Fitting a helical minibinder to a GAF domain

A protein surface that mixes hydrocarbon with charge poses an awkward chemical problem. Covering its nonpolar patches releases water favorably, but any polar group buried along the way needs a new partner. Our target, a GAF domain-containing protein from Chitinibacteraceae, offers such a site, with aliphatic side chains, arginines and glutamates spread over helices and loops.

The target sequence is MTEAEWVRLNYAVLGEATAKFRGARFFAALVLCLTRVSGAHYAFVTLRDSGHAAKGYSLAFADGNNTRQPFSYDLATTPCNAVLGGNPVSLPCDVSQAFPAAQGIYSGYCGLPLQDEGGATLGLLAVADDRTLGHVERLEALLRLLVGRTAAELECHIAHRHIQPLAQSR

The starting binder, 77 residues long, is SSSRSLAELAMELFELIDNIRNGEEFDADRFKSTTDQLVEKGDVGRDALEIILEQLEDMSDEPSEDTRIAIDILKDA

Co-folded model of the target and the binder:
């Protein structure tokens, strides 16, 4: 099987597995299914924490067959901080040499920025592994097909947080 | 559903091998049944099985008993 065939089949599988979900359920389904098809131990969506440029907010996080509740973490010396600055990171191993926060936590990382139509980075979509992240080029290619819809769902998520029914706000 | 899609079948196999990866119970009968249903999908089903096999073979240098059982099921299909 070619790398292009691998990407197309897994994109189709992910598309179907997530097609019926929106909002928080979309992000949870996406990251869980992404760990499965990629074989990576971690998959997640992160955005900058509101009012705290040094912190990330993991909106969805999968760890094996499980998802975690959303949480905040320090972005200092993480590859996530570089991706939130608009710079893709694709490193199959030794991530901690460039990004010390990865030390003892993960060895491989592949992450892409989630951008609005104007090119502003809203967040990131990433996979990571405590072992070498094999076949990182085809994995990056798969993520590139996913970022469009994921960014659109993230835009909706951000807009929903700023628009509340007037009755509820009282 | 009695007529499961390629994606539903593939995702079930991915889930079952993640159970192996996480040290959880491996349902070999369900793995074999789902593998057989993917074979019934023809060439695209066999392409999906190739992806599953690659993940199993990449999982560790010294595969567990459950990993070996899963690989044997795929190779016999």

All structures and binding effects described here are predicted by computation, and none is measured at the bench.

The binder meets the target mainly through its first and third helices. Each step alters the best design so far, called the reference, and is compared with it. Changes always refer to binder residues.

We begin with N22→Y, at the end of the first helix, where the asparagine only grazes target H41, G64 and N65. The modelled interaction gets much stronger, and this variant becomes the reference. Tyrosine lies against all three residues, probably because its broad ring reaches a surface the short amide could hardly cover. Nearby, binder E15 gives up a hydrogen bond to target N65 and forms a salt bridge with target R36.

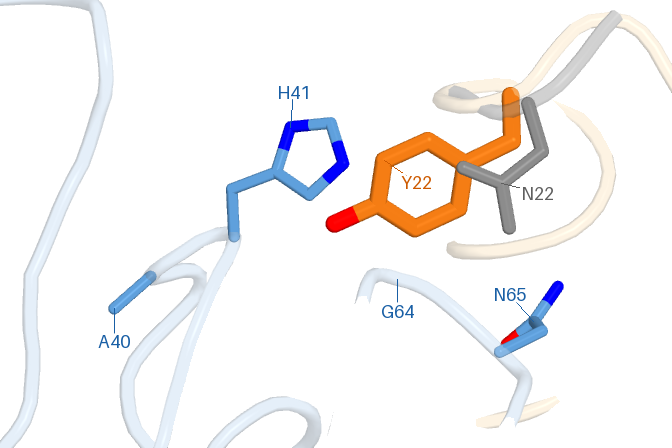
N22→Y beside target H41, G64 and N65, with the old side chain in gray, the new one in orange and target residues in blue. In every panel, a dashed line is a polar contact in that particular model; the text follows the consensus of the predictions, so the two can differ.

E54→K reverses a charge on the third helix, where the glutamate forms a salt bridge with target R138. The variant scores far below the reference. No reliable binding pose emerges, and the likely reason is that an attractive pair has become two positive charges facing each other.

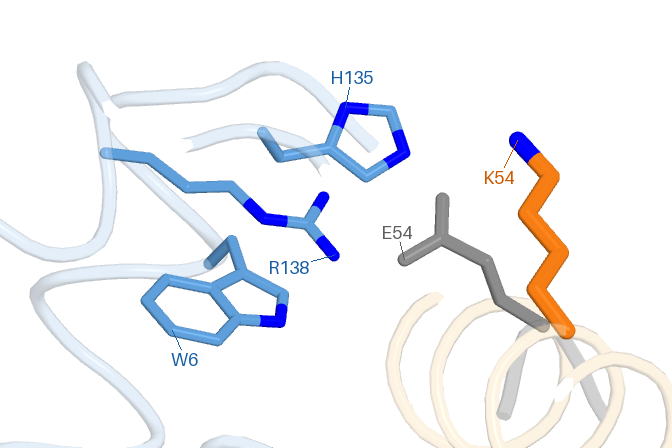
E54→K with target W6, H135 and R138.

E8→A removes a first-helix carboxylate that sits near another, target E16. The modelled interaction gets much weaker. Alanine touches E16 and binder D18 gains a salt bridge with target R36, but binder S5 loses its hydrogen bond to E16, and binder A7 and R21 lose packing. Any relief from repulsion may be outweighed by these shifts, though the contacts hardly explain so large a drop.

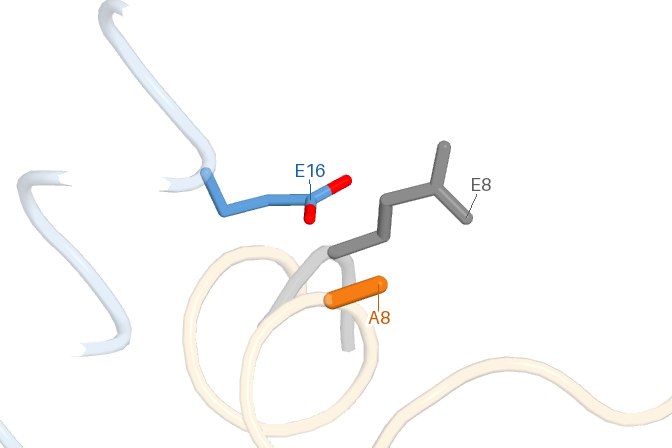
Position 8 in E8→A, with target E16.

In R21→D, the outgoing arginine rests against target G39, close to the like charge of target R131. The result falls far below the reference, with no dependable pose. Charge alone would have suggested a gain. Perhaps the long arginine supplies packing that aspartate cannot, or aspartate, a poor helix former, unsettles this end of the helix.

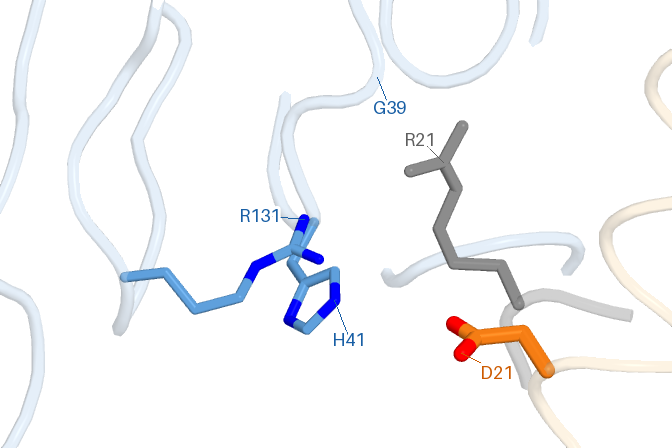
R21→D near target G39, H41 and R131.

The next step, F14→L/Q55→E, alters two residues facing target R36 and V37. Phenylalanine packs against them from the first helix, while glutamine hydrogen-bonds to their backbone from the third. The modelled interaction weakens sharply, and the binder cannot be placed with confidence. Glutamate lacks the amide hydrogens that glutamine can donate to backbone carbonyls, which is a plausible cause, but this step cannot separate the two changes.

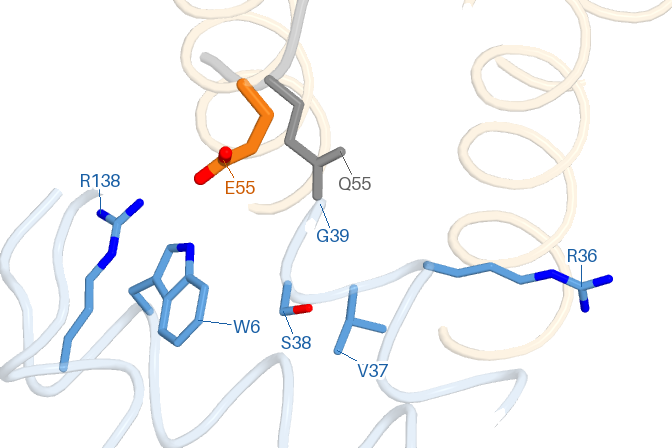
Q55→E, overlaid on the reference pose, with target R36, V37, S38 and R138.

A10→L/D47→T replaces a first-helix alanine that just brushes target V13 and a third-helix aspartate that lies against target M1. This pair scores far below the reference and yields no trustworthy pose. Leucine may crowd the interface, or the β-branched threonine may disturb its helix; either could be responsible.

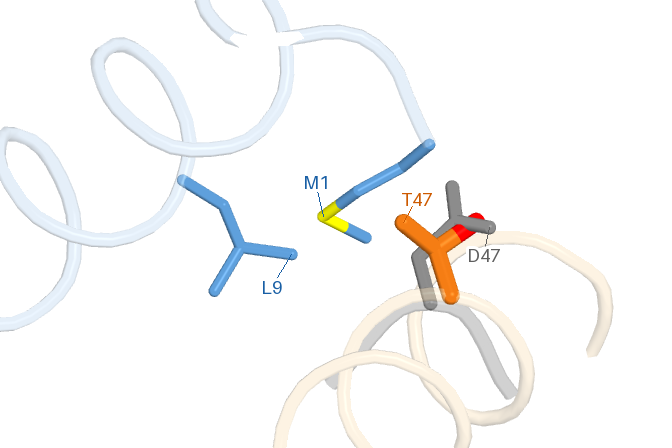
D47→T, overlaid on the reference pose, with target M1 and L9.

A10→Q/F14→L revisits the alanine at the edge of target V13 and the phenylalanine on target R36 and V37. The modelled interaction gets stronger, so both changes join Y22 in the reference. Glutamine packs against V13 and hydrogen-bonds to target N10, while leucine keeps the contacts with R36 and V37. Glutamine seems suited to this mixed spot, offering methylenes to the valine and an amide to the asparagine, although the gain belongs to the pair. Since leucine is accepted here, suspicion for the earlier F14→L/Q55→E loss shifts toward the glutamate.

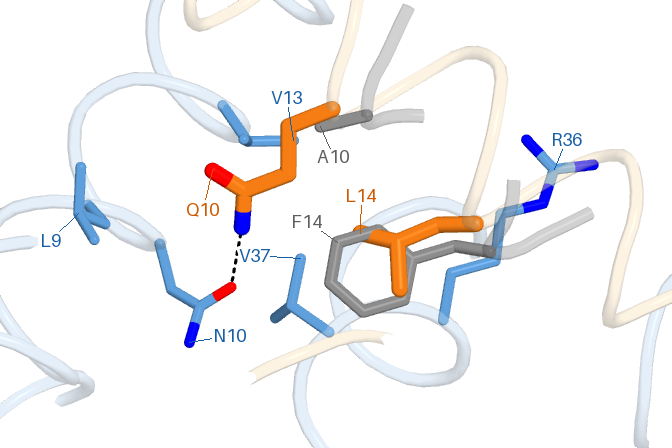
A10→Q/F14→L against target N10, V13, R36 and V37.

V44→E puts a charge on the third helix, where valine makes only glancing contact with target L9. The variant scores about level with the reference and is not kept. Glutamate does form a salt bridge with target R8, but an exposed ion pair often earns little more than it costs in lost hydration.

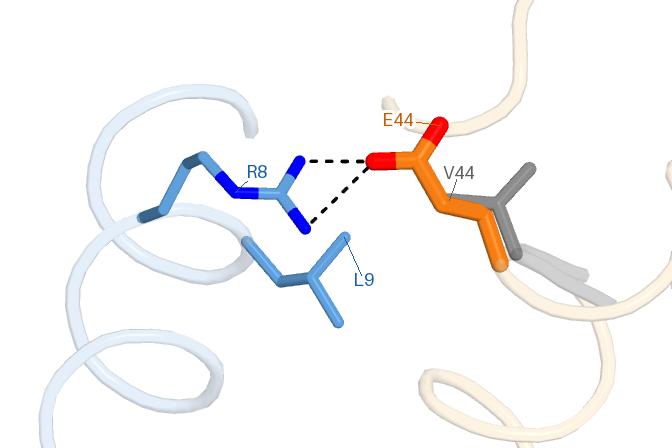
V44→E beside target R8 and L9.

E8→A/D43→P combines removal of the glutamate, which now packs against target E16, with replacement of a third-helix aspartate that has no lasting target contact. The modelled interaction is essentially unchanged, and the reference stays. Alanine still touches E16, and proline makes no steady contact. The earlier penalty for E8→A does not recur, so its effect apparently depends on the surrounding sequence.

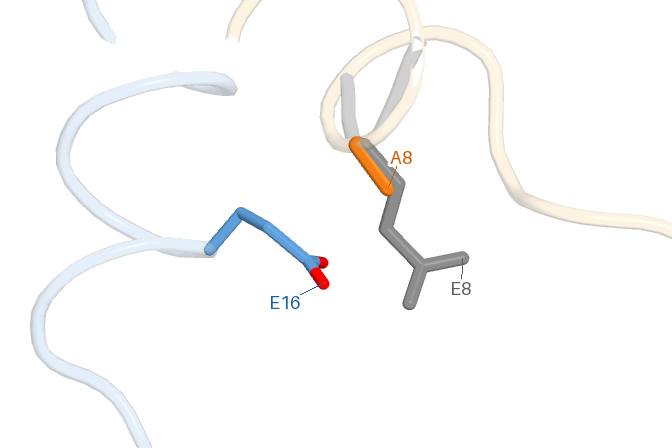
E8→A, from the pair with D43→P, next to target E16.

With L14→V/E50→M, we replace the leucine on target R36 and V37 and a third-helix glutamate that both packs against target M1 and hydrogen-bonds to its backbone. The modelled interaction becomes much weaker, and no convincing pose remains. Valine is shorter than leucine and less comfortable in a helix, while methionine cannot supply the same hydrogen bond. Both could contribute.

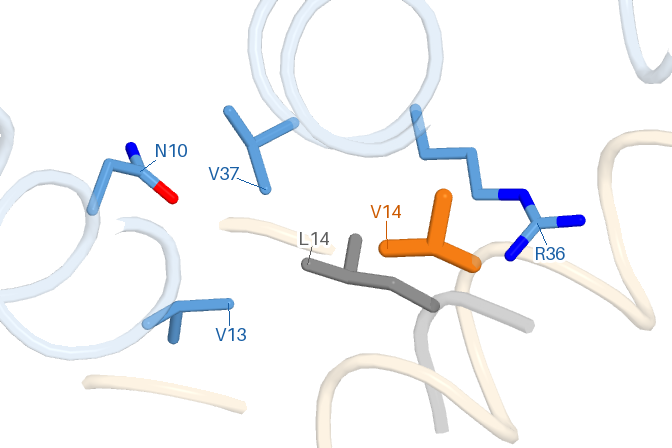
L14→V with target N10, V13, R36 and V37.

E8→A/E50→A trims two glutamates, the one beside target E16 and the one bonded to target M1. The design scores about the same as the reference, which is retained. A8 stays against E16, while A50 loses the hydrogen bond and scarcely reaches M1. That bond therefore looks dispensable, making valine the likelier problem in the previous step, unless methionine causes trouble of its own.

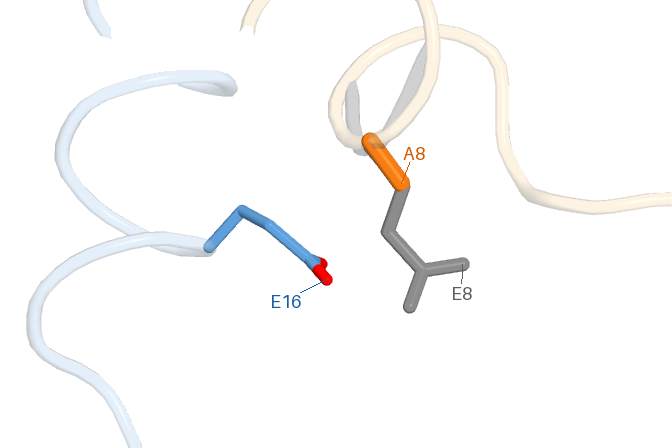
E8→A, from the pair with E50→A, next to target E16.

I51→R changes a third-helix residue nestled among target M1, W6 and L9. It scores far below the reference. The binder has no well-defined placement, presumably because a strongly hydrated charge now occupies a nonpolar patch that isoleucine covered well.

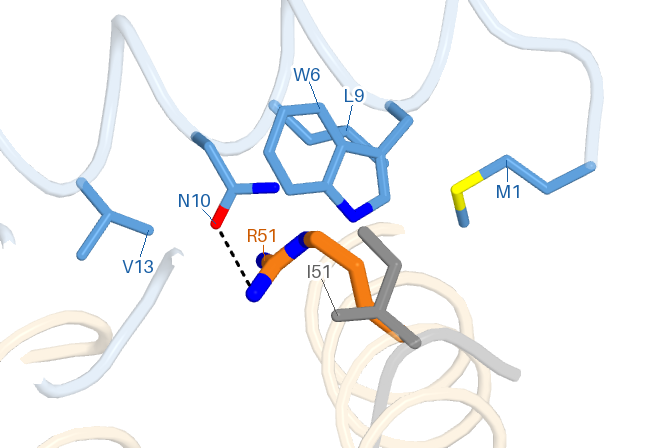
I51→R among target M1, W6, L9 and V13.

E24→S shortens a residue in the loop after the first helix, where glutamate hydrogen-bonds to target N65. There is little change in the modelled interaction, and serine is not adopted. It makes no steady target contact, suggesting that water can readily replace this peripheral hydrogen bond.

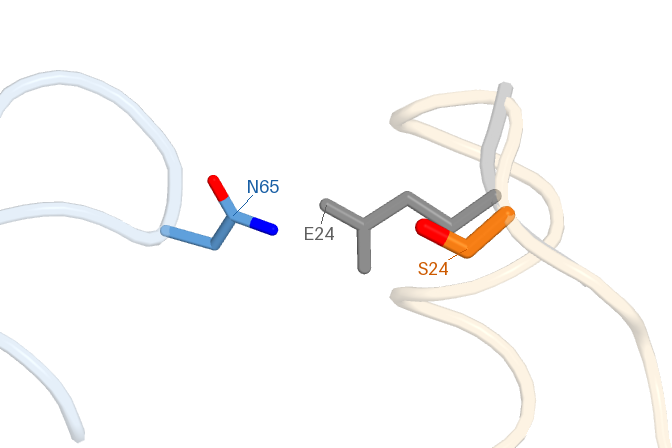
E24→S near target N65.

A7→F/D18→Q alters two sites on the first helix: alanine against target A12 and V13, and aspartate, which in the reference forms a salt bridge with target R36. The modelled interaction gets weaker. Phenylalanine spreads over target V13, E16 and A17, and glutamine touches target R36, G64 and N65 while bonding to the backbone of target T35. However, the salt bridge is gone, as is the hydrogen bond from binder Q10 to target N10. The new contacts seem not to repay those losses, though neither change can be blamed alone.

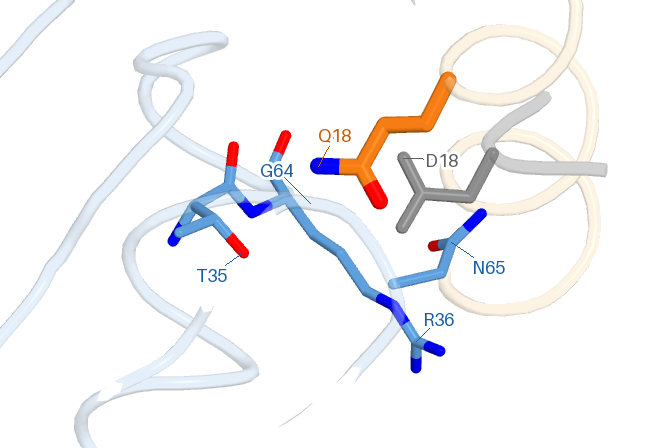
D18→Q with target T35, R36, G64 and N65.

R30→A/D47→A removes a second-helix arginine with no steady target contact and the aspartate that touches target M1 near the like charge of target E5. The score is much the same, so the reference stands. A47 only skims target M1, E5 and L9, and binder E50 loses its hydrogen bond to M1. Lost contact and relieved repulsion may cancel, or both may be minor.

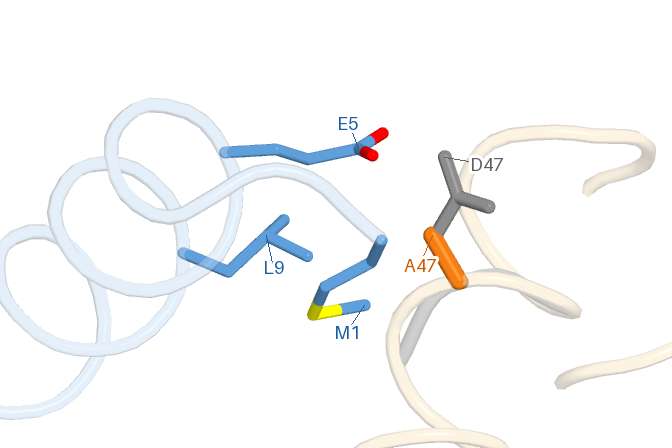
D47→A beside target M1, E5 and L9.

Q10→W/L14→R replaces the glutamine on target N10 and V13 and the leucine on target R36 and V37. The variant lands far below the reference, without a credible pose. Tryptophan may be too bulky for its space, and arginine would bring a positive charge to a valine and another arginine. Their separate effects are unknown.

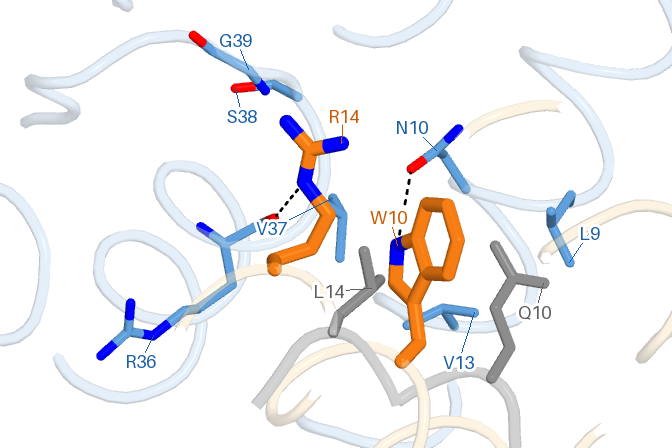
Q10→W/L14→R with target N10, V13, R36 and V37.

E54→R returns to the glutamate paired with target R138. The modelled interaction is far weaker. Arginine makes no salt bridge and has only a faint contact with target M1. Lysine and arginine thus tell the same story, that a positive charge seems poorly suited to this position, though no neutral replacement tests the value of the salt bridge itself.

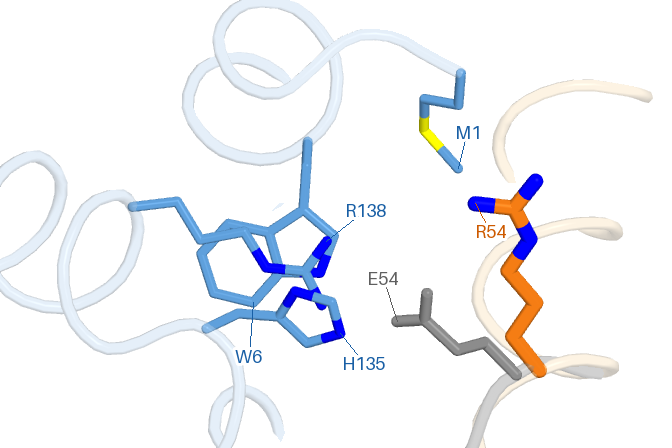
E54→R with target M1, W6, H135 and R138.

The best design overall carries A10→Q/F14→L/N22→Y. It scores far above the starting binder, and its interface is predicted with confidence.

Its sequence is SSSRSLAELQMELLELIDNIRYGEEFDADRFKSTTDQLVEKGDVGRDALEIILEQLEDMSDEPSEDTRIAIDILKDA

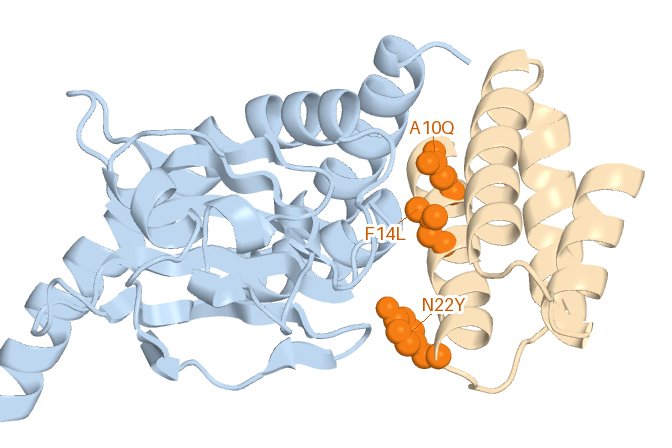
The final complex, with the target in pale blue, the binder in pale orange and side chains that differ from the start as orange spheres.

The predictions favor a binder that covers the target's nonpolar patches and respects its arginines. The clearest gain comes from tyrosine at binder position 22, lying across target H41, G64 and N65. Position 51 suits a hydrophobic residue against target M1, W6 and L9, and position 54 suits an acid facing target R138. Glutamine at 10 and leucine at 14 are favored together, covering target N10, V13, R36 and V37. On evidence from paired changes, it also seems best to keep a hydrogen-bond donor at 55 for the target backbone, and a small residue at 7 along with the acid at 18 that meets target R36.

The predictions disfavor positive charge at binder positions 51 and 54 and aspartate in place of R21. Leucine or tryptophan at 10 and valine or arginine at 14 are suspect, though each appears only with a second change. Positions 24, 30, 43, 44, 47 and 50 each accept at least one substitution with little predicted effect, while position 8 depends on context. At the rim of this site, adding or removing a single polar contact generally does little to the modelled interaction.